Nanobody swaps at a helical site on ribonuclease VapC

This site on the bacterial ribonuclease VapC posed a problem of mixed chemistry. Its helices set greasy methionine, valine and leucine side chains among charged and polar ones, next to a short loop. A binder had to cover the former while giving partners to any polar groups it buried.

Target sequence: MASSLALAWGLPDEASGRADRLLPRASGKNAFWVPALWWYEIANALTMARRRRRLVEADRSRLIELYRVLPIQTDAVLNTETIRMLQVLADEYGLSAYDAAYLELAQRRGLGLATLDRRLGQAAREAGVNLIPL

Starting nanobody: QVQLVESGGGSVQPGESLRLSCQASGRIYLTYSVAWYRQAPGKQRELVARIGFYGNTKYGDSAWGRFTISRDNTRNTVYLQMTSLNVEDTAVYYCNGRFVLSPNTVRLEDYWGRGTQVTVSS

The two are predicted to dock like this:
Amino acid sequence: MASSLALAWGLPDEASGRADRLLPRASGKNAFWVPALWWYEIANALTMARRRRRLVEADRSRLIELYRVLPIQTDAVLNTETIRMLQVLADEYGLSAYDAAYLELAQRRGLGLATLDRRLGQAAREAGVNLIPL
Amino acid sequence: QVQLVESGGGSVQPGESLRLSCQASGRIYLTYSVAWYRQAPGKQRELVARIGFYGNTKYGDSAWGRFTISRDNTRNTVYLQMTSLNVEDTAVYYCNGRFVLSPNTVRLEDYWGRGTQVTVSS
């Protein structure tokens, strides 16, 4: 079963450790779907962790290789209808449009949502999107 | 003005089936969701089923496996197909619509129908 993924692995924080529970589920049939935004968020998180010396360069390189081999599918659908729905969701649930993107993807592709963000998780429950246990 | 009209309620015997319809009228720009709720005497209103903009569905615990929500875009009508009805399904069934009414806003507005009675008795 595929999941919309709003979390990351291997960062030097407690949230990344909990995300590791998804790794055994990562197989060819259990793809993780992300909006393109997710990659920008990963790139930024790694950049900040290096700048603050919370991550050595070898660890950053290793994490990038991990993301390369995981079954991550990038959703590329973006048009005026998608943007409208992002605005509707953000307004309804008090989310940033960036967070709403994960919820919109889950709804459009019929996916569960994996997140550790409490506000996004609550929005998913209210919107009828199944949260993936972590 | 937006109006939701339910139909298809009535009296049936246990084990029988019934199909409810909800039709929305008025100026609607975007339909975010249409849902069926029910309320039995002395109980709280509870979700039965919801269908969203993309056709995504959610079922309440009491409805799962027996009821199916569907949408006919040609008729702008949402149906609730109820099977294997029992006396505990006796309630007033309400249609709820969540809409954006204008291209100039993203605000969802809630609308409710007046309800249709479903009675299951021997």

Residues are numbered sequentially along each chain, without an antibody scheme. Nothing was measured: all structures and outcomes are computed predictions. Every swap was in the binder, and each variant was built on the running best.

The Phe53→Gln variant was predicted to bind more avidly than the starting design. In CDR2, the ring had rested against the target's Glu81 and Met85. Glutamine gave up Glu81, kept Met85 and added a hydrogen bond to the target's Gln107, suggesting that an amide suited this partly polar spot. The swap was carried forward.

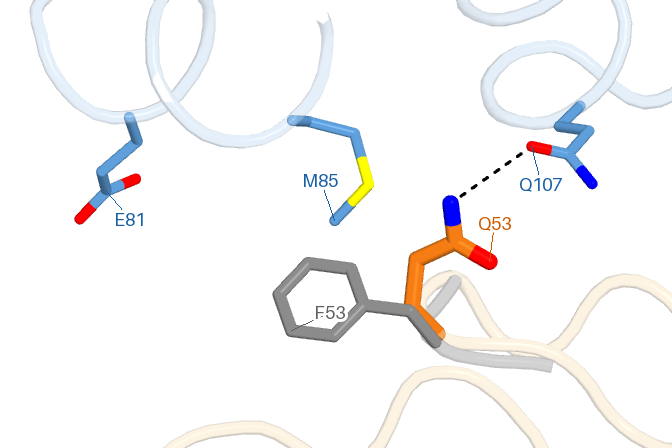
Phe53→Gln near Glu81, Met85 and Gln107, with the old side chain gray, the new one orange and target residues blue. Each close-up shows one of several predicted models, with close polar atoms joined by dashes; only those that persist from model to model count as bonds in the text.

The Tyr29→Phe, Tyr32→His variant was dropped, with far worse predicted binding and no reliable pose. In CDR1, Tyr29 had hydrogen-bonded to the target's Arg84, while Tyr32 lay against Met85 and Leu89 and hydrogen-bonded to Tyr93 and Gln107. Phenylalanine lacks the hydroxyl and histidine has a shorter reach, so either swap could have been responsible.

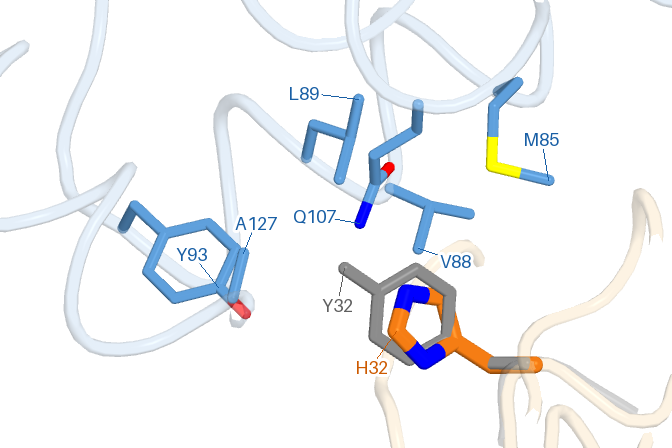
Tyr32→His, laid onto the earlier pose, with target Met85, Leu89, Tyr93 and Gln107.

For the binder carrying Tyr29→Phe and Tyr32→Phe, predicted association was strongly disfavored, and its placement was again uncertain. Both rings remained and only the hydroxyls were removed. This pointed to the hydrogen bonds with the target's Arg84, Tyr93 and Gln107, without showing which tyrosine mattered more.

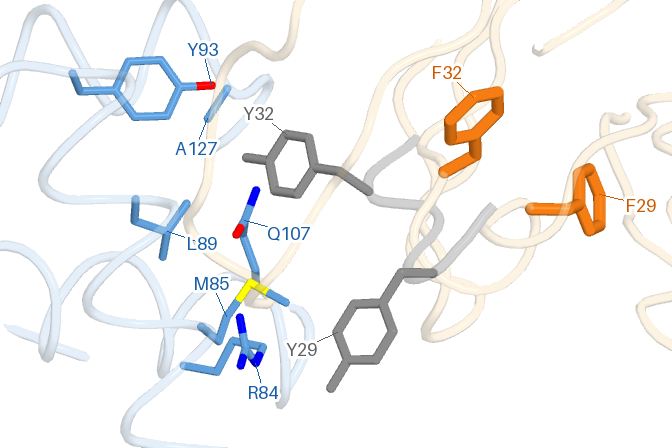
Tyr29→Phe and Tyr32→Phe, laid onto the earlier pose, with target Arg84, Tyr93 and Gln107.

In models of the complex, the Leu108→Ile variant bound far less favorably than the running best and found no dependable pose. This CDR3 leucine had sat against the target's Val88 and Glu92. Isoleucine is just as greasy but branches nearer the backbone, so shape was the likely difficulty.

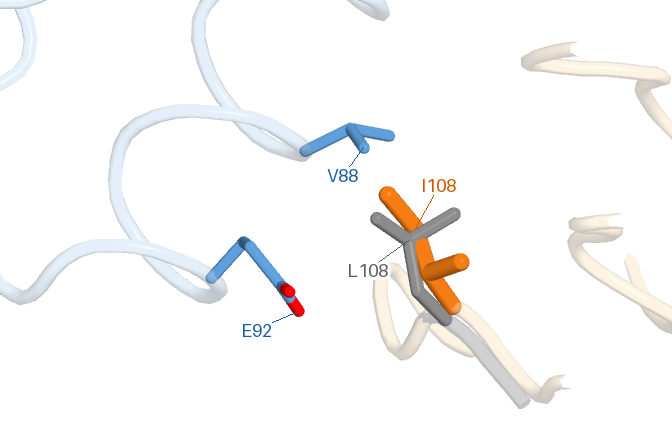
Leu108→Ile beside target Val88 and Glu92.

Tyr32→Pro rendered the binder far less sticky in the prediction, with no credible docking. Proline could supply neither the ring that covered the target's Met85 and Leu89 nor the hydroxyl that reached Tyr93 and Gln107, and it may also have distorted CDR1. This swap showed that position 32 was sensitive on its own.

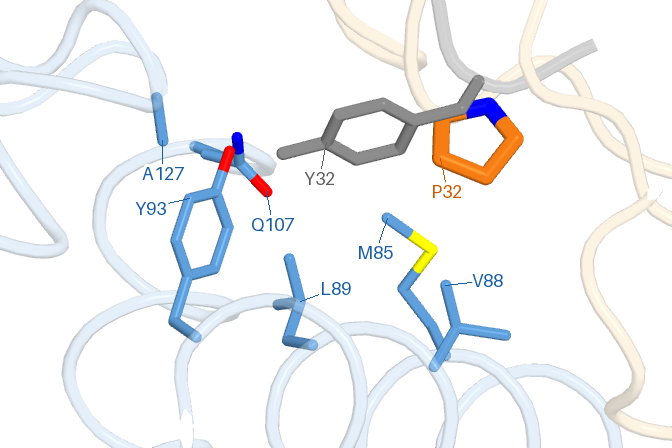
Tyr32→Pro among target Met85, Leu89, Tyr93 and Gln107.

Following Tyr29→Ser, Arg50→His and Gln53→Asn, the modelled complex was less stable. Ser29 kept a hydrogen bond to the target's Arg84, and His50 lost arginine's faint contact with Glu126, Ala127 and Gly128. Asn53 still touched Met85 but no longer bonded to Gln107, plausibly because it is one carbon shorter.

Elsewhere, the binder's Ser102 gained a backbone hydrogen bond to Arg84, but Leu30 left Met85, Tyr32 lost its bond to Tyr93, and Tyr54 stopped packing against Gln107. The loss could not be assigned to one swap, and none was kept.

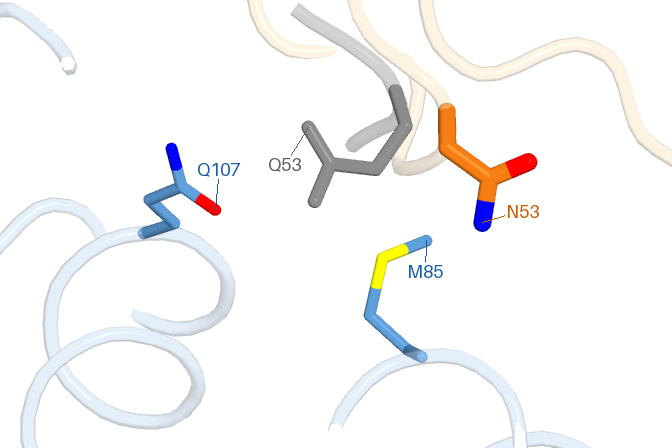
Gln53→Asn beside target Met85 and Gln107.

The Arg50→Lys, Tyr54→Phe variant was predicted to bind far less avidly, and no trustworthy pose emerged. Arg50 had only grazed the target, whereas Tyr54 in CDR2 had hydrogen-bonded to the target's Glu104 and leaned on Gln107 and Arg108. Removing a hydroxyl from a carboxylate partner seemed the likelier cause, though it was not tested alone.

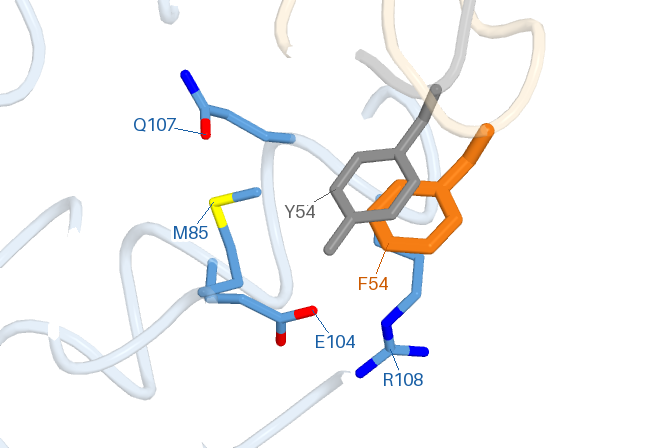
Tyr54→Phe with target Met85, Glu104, Gln107 and Arg108.

The Asn56→Gln, Pro103→Gln variant was a keeper, with better predicted binding. Position 56 in CDR2 brushed the target's Gln107 before and after, and position 103 in CDR3 kept its backbone hydrogen bond to Arg84. The contacts did not explain the gain, and both swaps were carried forward together.

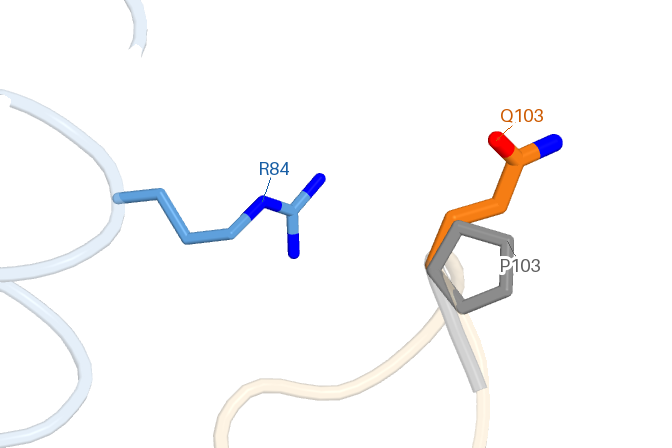
Pro103→Gln beside target Arg84.

For the binder carrying Lys58→Trp, computed association was heavily disfavored, leaving the pose unresolved. The lysine had lain against the target's loop at Gly128. A broad, rigid indole probably fitted poorly where a slim, flexible, charged chain had been.

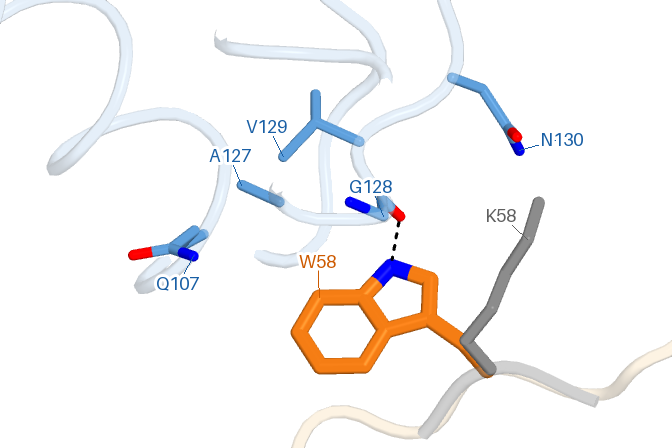
Lys58→Trp near target Ala127, Gly128 and Val129.

When modelled with the target, the Tyr29→Trp, Leu30→Phe, Tyr54→Val variant bound far less favorably and could not be placed with confidence. It enlarged two CDR1 residues that had touched the target's Arg84 and Met85, and removed the ring and hydroxyl that had engaged Glu104, Gln107 and Arg108. Crowding, lost contacts or both could have accounted for this.

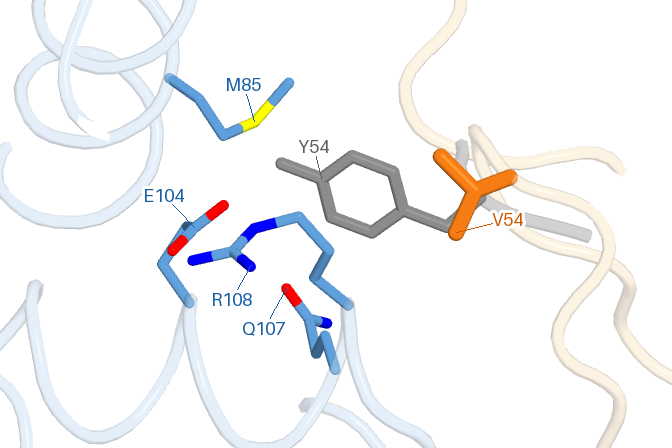
Tyr54→Val, laid onto the earlier pose, with target Glu104, Gln107 and Arg108.

Gln53→Ser with Arg107→Ser made the binder much less sticky in the model, with no settled pose. The binder's Arg107, in CDR3, had made only glancing contact with the target's Asp91. Serine at 53 was probably too short to span the target's Met85 and Gln107 as glutamine had, although the lost positive charge may also have counted.

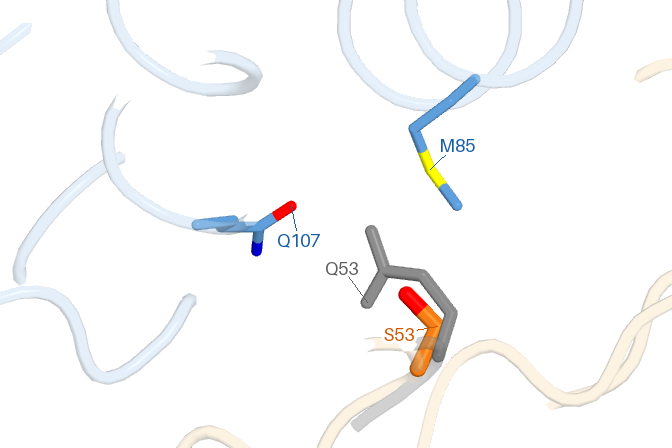
Gln53→Ser beside target Met85 and Gln107.

Following Tyr29→Ser, Gly52→Phe and Gln56→Asn, the predicted complex was more stable. In CDR2, Gly52 had made no lasting contact, but phenylalanine lay against the target's Ala127 and Gly128, small residues that leave room for a ring. The restored Asn56 hydrogen-bonded to the backbone of that same pair, and Ser29 traded packing on Arg84 for a hydrogen bond to it.

The binder's Tyr32 and Tyr54 also gained packing against Tyr93 and Glu104, respectively, and the backbone bond to Arg84 passed from Gln103 to Ser102. A better grip on the target's loop was a plausible explanation, but no swap was isolated. All three were carried forward.

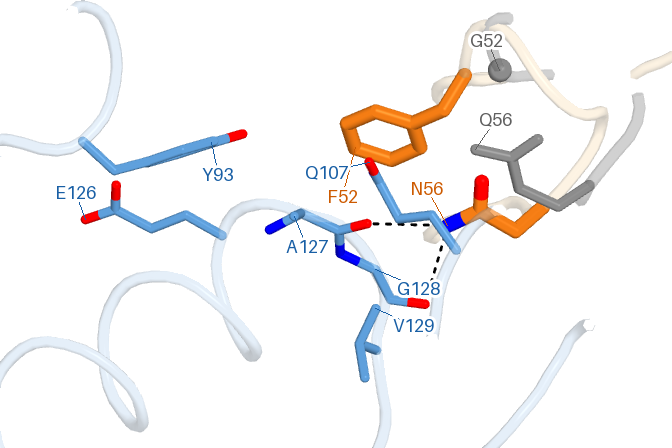
Gly52→Phe and Gln56→Asn near target Glu126, Ala127, Gly128 and Val129.

The Phe52→Glu, Lys58→Arg, Leu108→Trp variant was expected to bind far less avidly than the running best, and its pose was unreliable. It replaced the ring on the target's Ala127 and Gly128 with a charge, changed a lysine that by then hydrogen-bonded to the backbone of Arg125, and added bulk by Val88 and Glu92. Any of these could have done the damage.

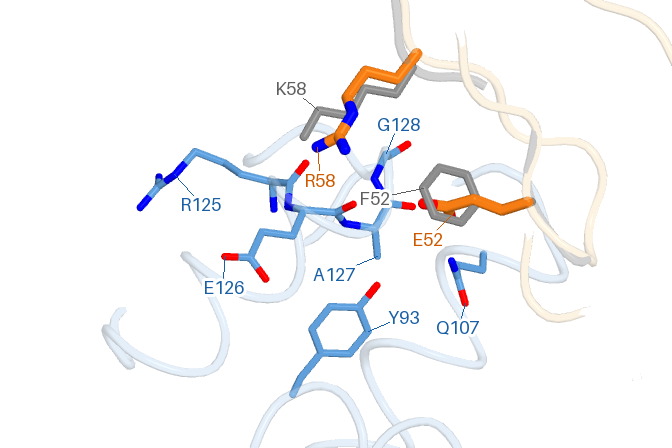
Phe52→Glu and Lys58→Arg, laid onto the earlier pose, with target Arg125, Ala127 and Gly128.

The Phe52→Val variant was set aside, with far worse predicted binding and no convincing pose. Valine probably could not cover the target's Ala127 and Gly128 as the flat ring had. Since earlier designs had docked with glycine here, its branching may also have disturbed CDR2.

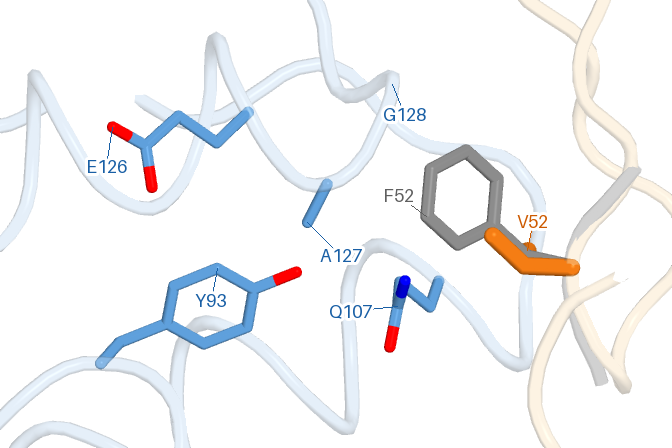
Phe52→Val, laid onto the earlier pose, near target Ala127 and Gly128.

For the binder carrying Leu108→Phe, predicted association was disfavored relative to the running best. The ring still touched the target's Val88 and Glu92, so the contacts alone did not explain the decline. Phenylalanine, like leucine, branches farther out than isoleucine, which may have preserved the pose despite a poorer fit.

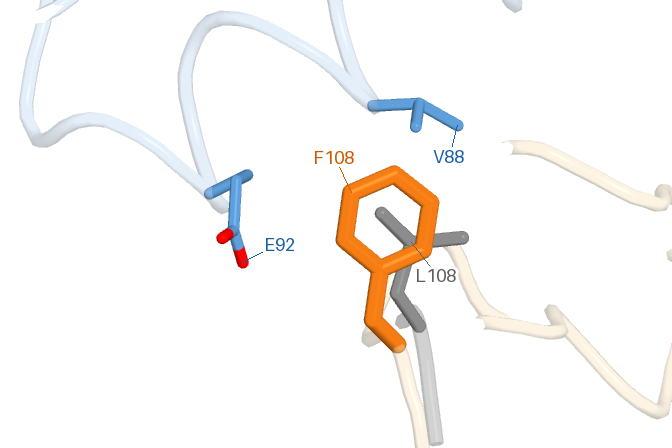
Leu108→Phe beside target Val88 and Glu92.

In the computed complex, the Phe52→Tyr, Gln103→Ala, Leu108→Tyr variant bound far less favorably, with no well-defined pose. Gln103 had only skimmed the target's Arg84. The tyrosines brought hydroxyls to the packing sites at Ala127 and Gly128 and at Val88 and Glu92, perhaps without room or partners for them, but their effects could not be separated.

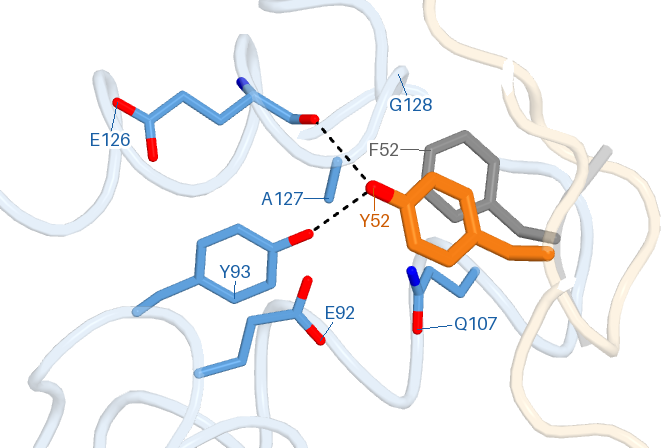
Phe52→Tyr near target Tyr93, Gln107, Ala127 and Gly128.

The best design overall carried Tyr29→Ser, Gly52→Phe, Phe53→Gln and Pro103→Gln, with position 56 back at asparagine. Its predicted binding was far better than that of the start, and its interface was modelled with confidence.

Final nanobody: QVQLVESGGGSVQPGESLRLSCQASGRISLTYSVAWYRQAPGKQRELVARIFQYGNTKYGDSAWGRFTISRDNTRNTVYLQMTSLNVEDTAVYYCNGRFVLSQNTVRLEDYWGRGTQVTVSS

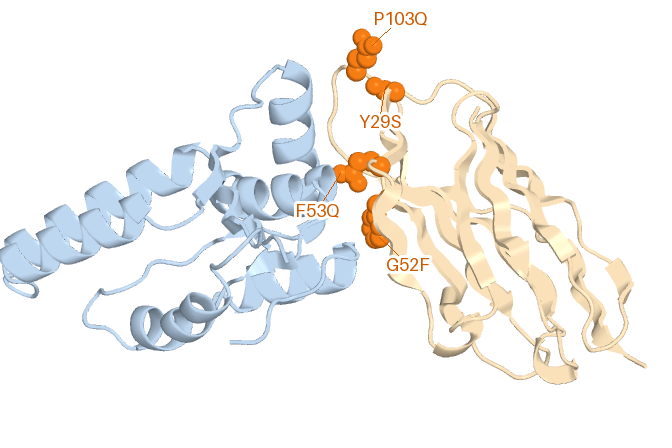
The final complex, with the target pale blue, the binder pale orange and side chains that differ from the start as orange spheres.

The predictions favored side chains that both packed and hydrogen-bonded on the target's helices: binder Tyr32 at Leu89, Tyr93 and Gln107, Gln53 at Met85 and Gln107, and Tyr54 at Glu104. Toward the loop, they favored Phe52 over Ala127 and Gly128, with Asn56 and Lys58 bonding to the target's backbone. Leucine was preferred at 108, against Val88 and Glu92. The favored design also held the target's Arg84 through Ser29 and backbone bonds at Ser102 and Thr105, and retained Leu30 on Met85, Val106 on Gln87 and Val88, and a salt bridge from Arg98 to Glu92.

The models argued against proline at 32, valine at 52, tryptophan at 58, and isoleucine or a ring at 108. With less certainty, because those swaps came in combinations, they also disfavored shortening Gln53 and removing the hydroxyl of Tyr32 or Tyr54.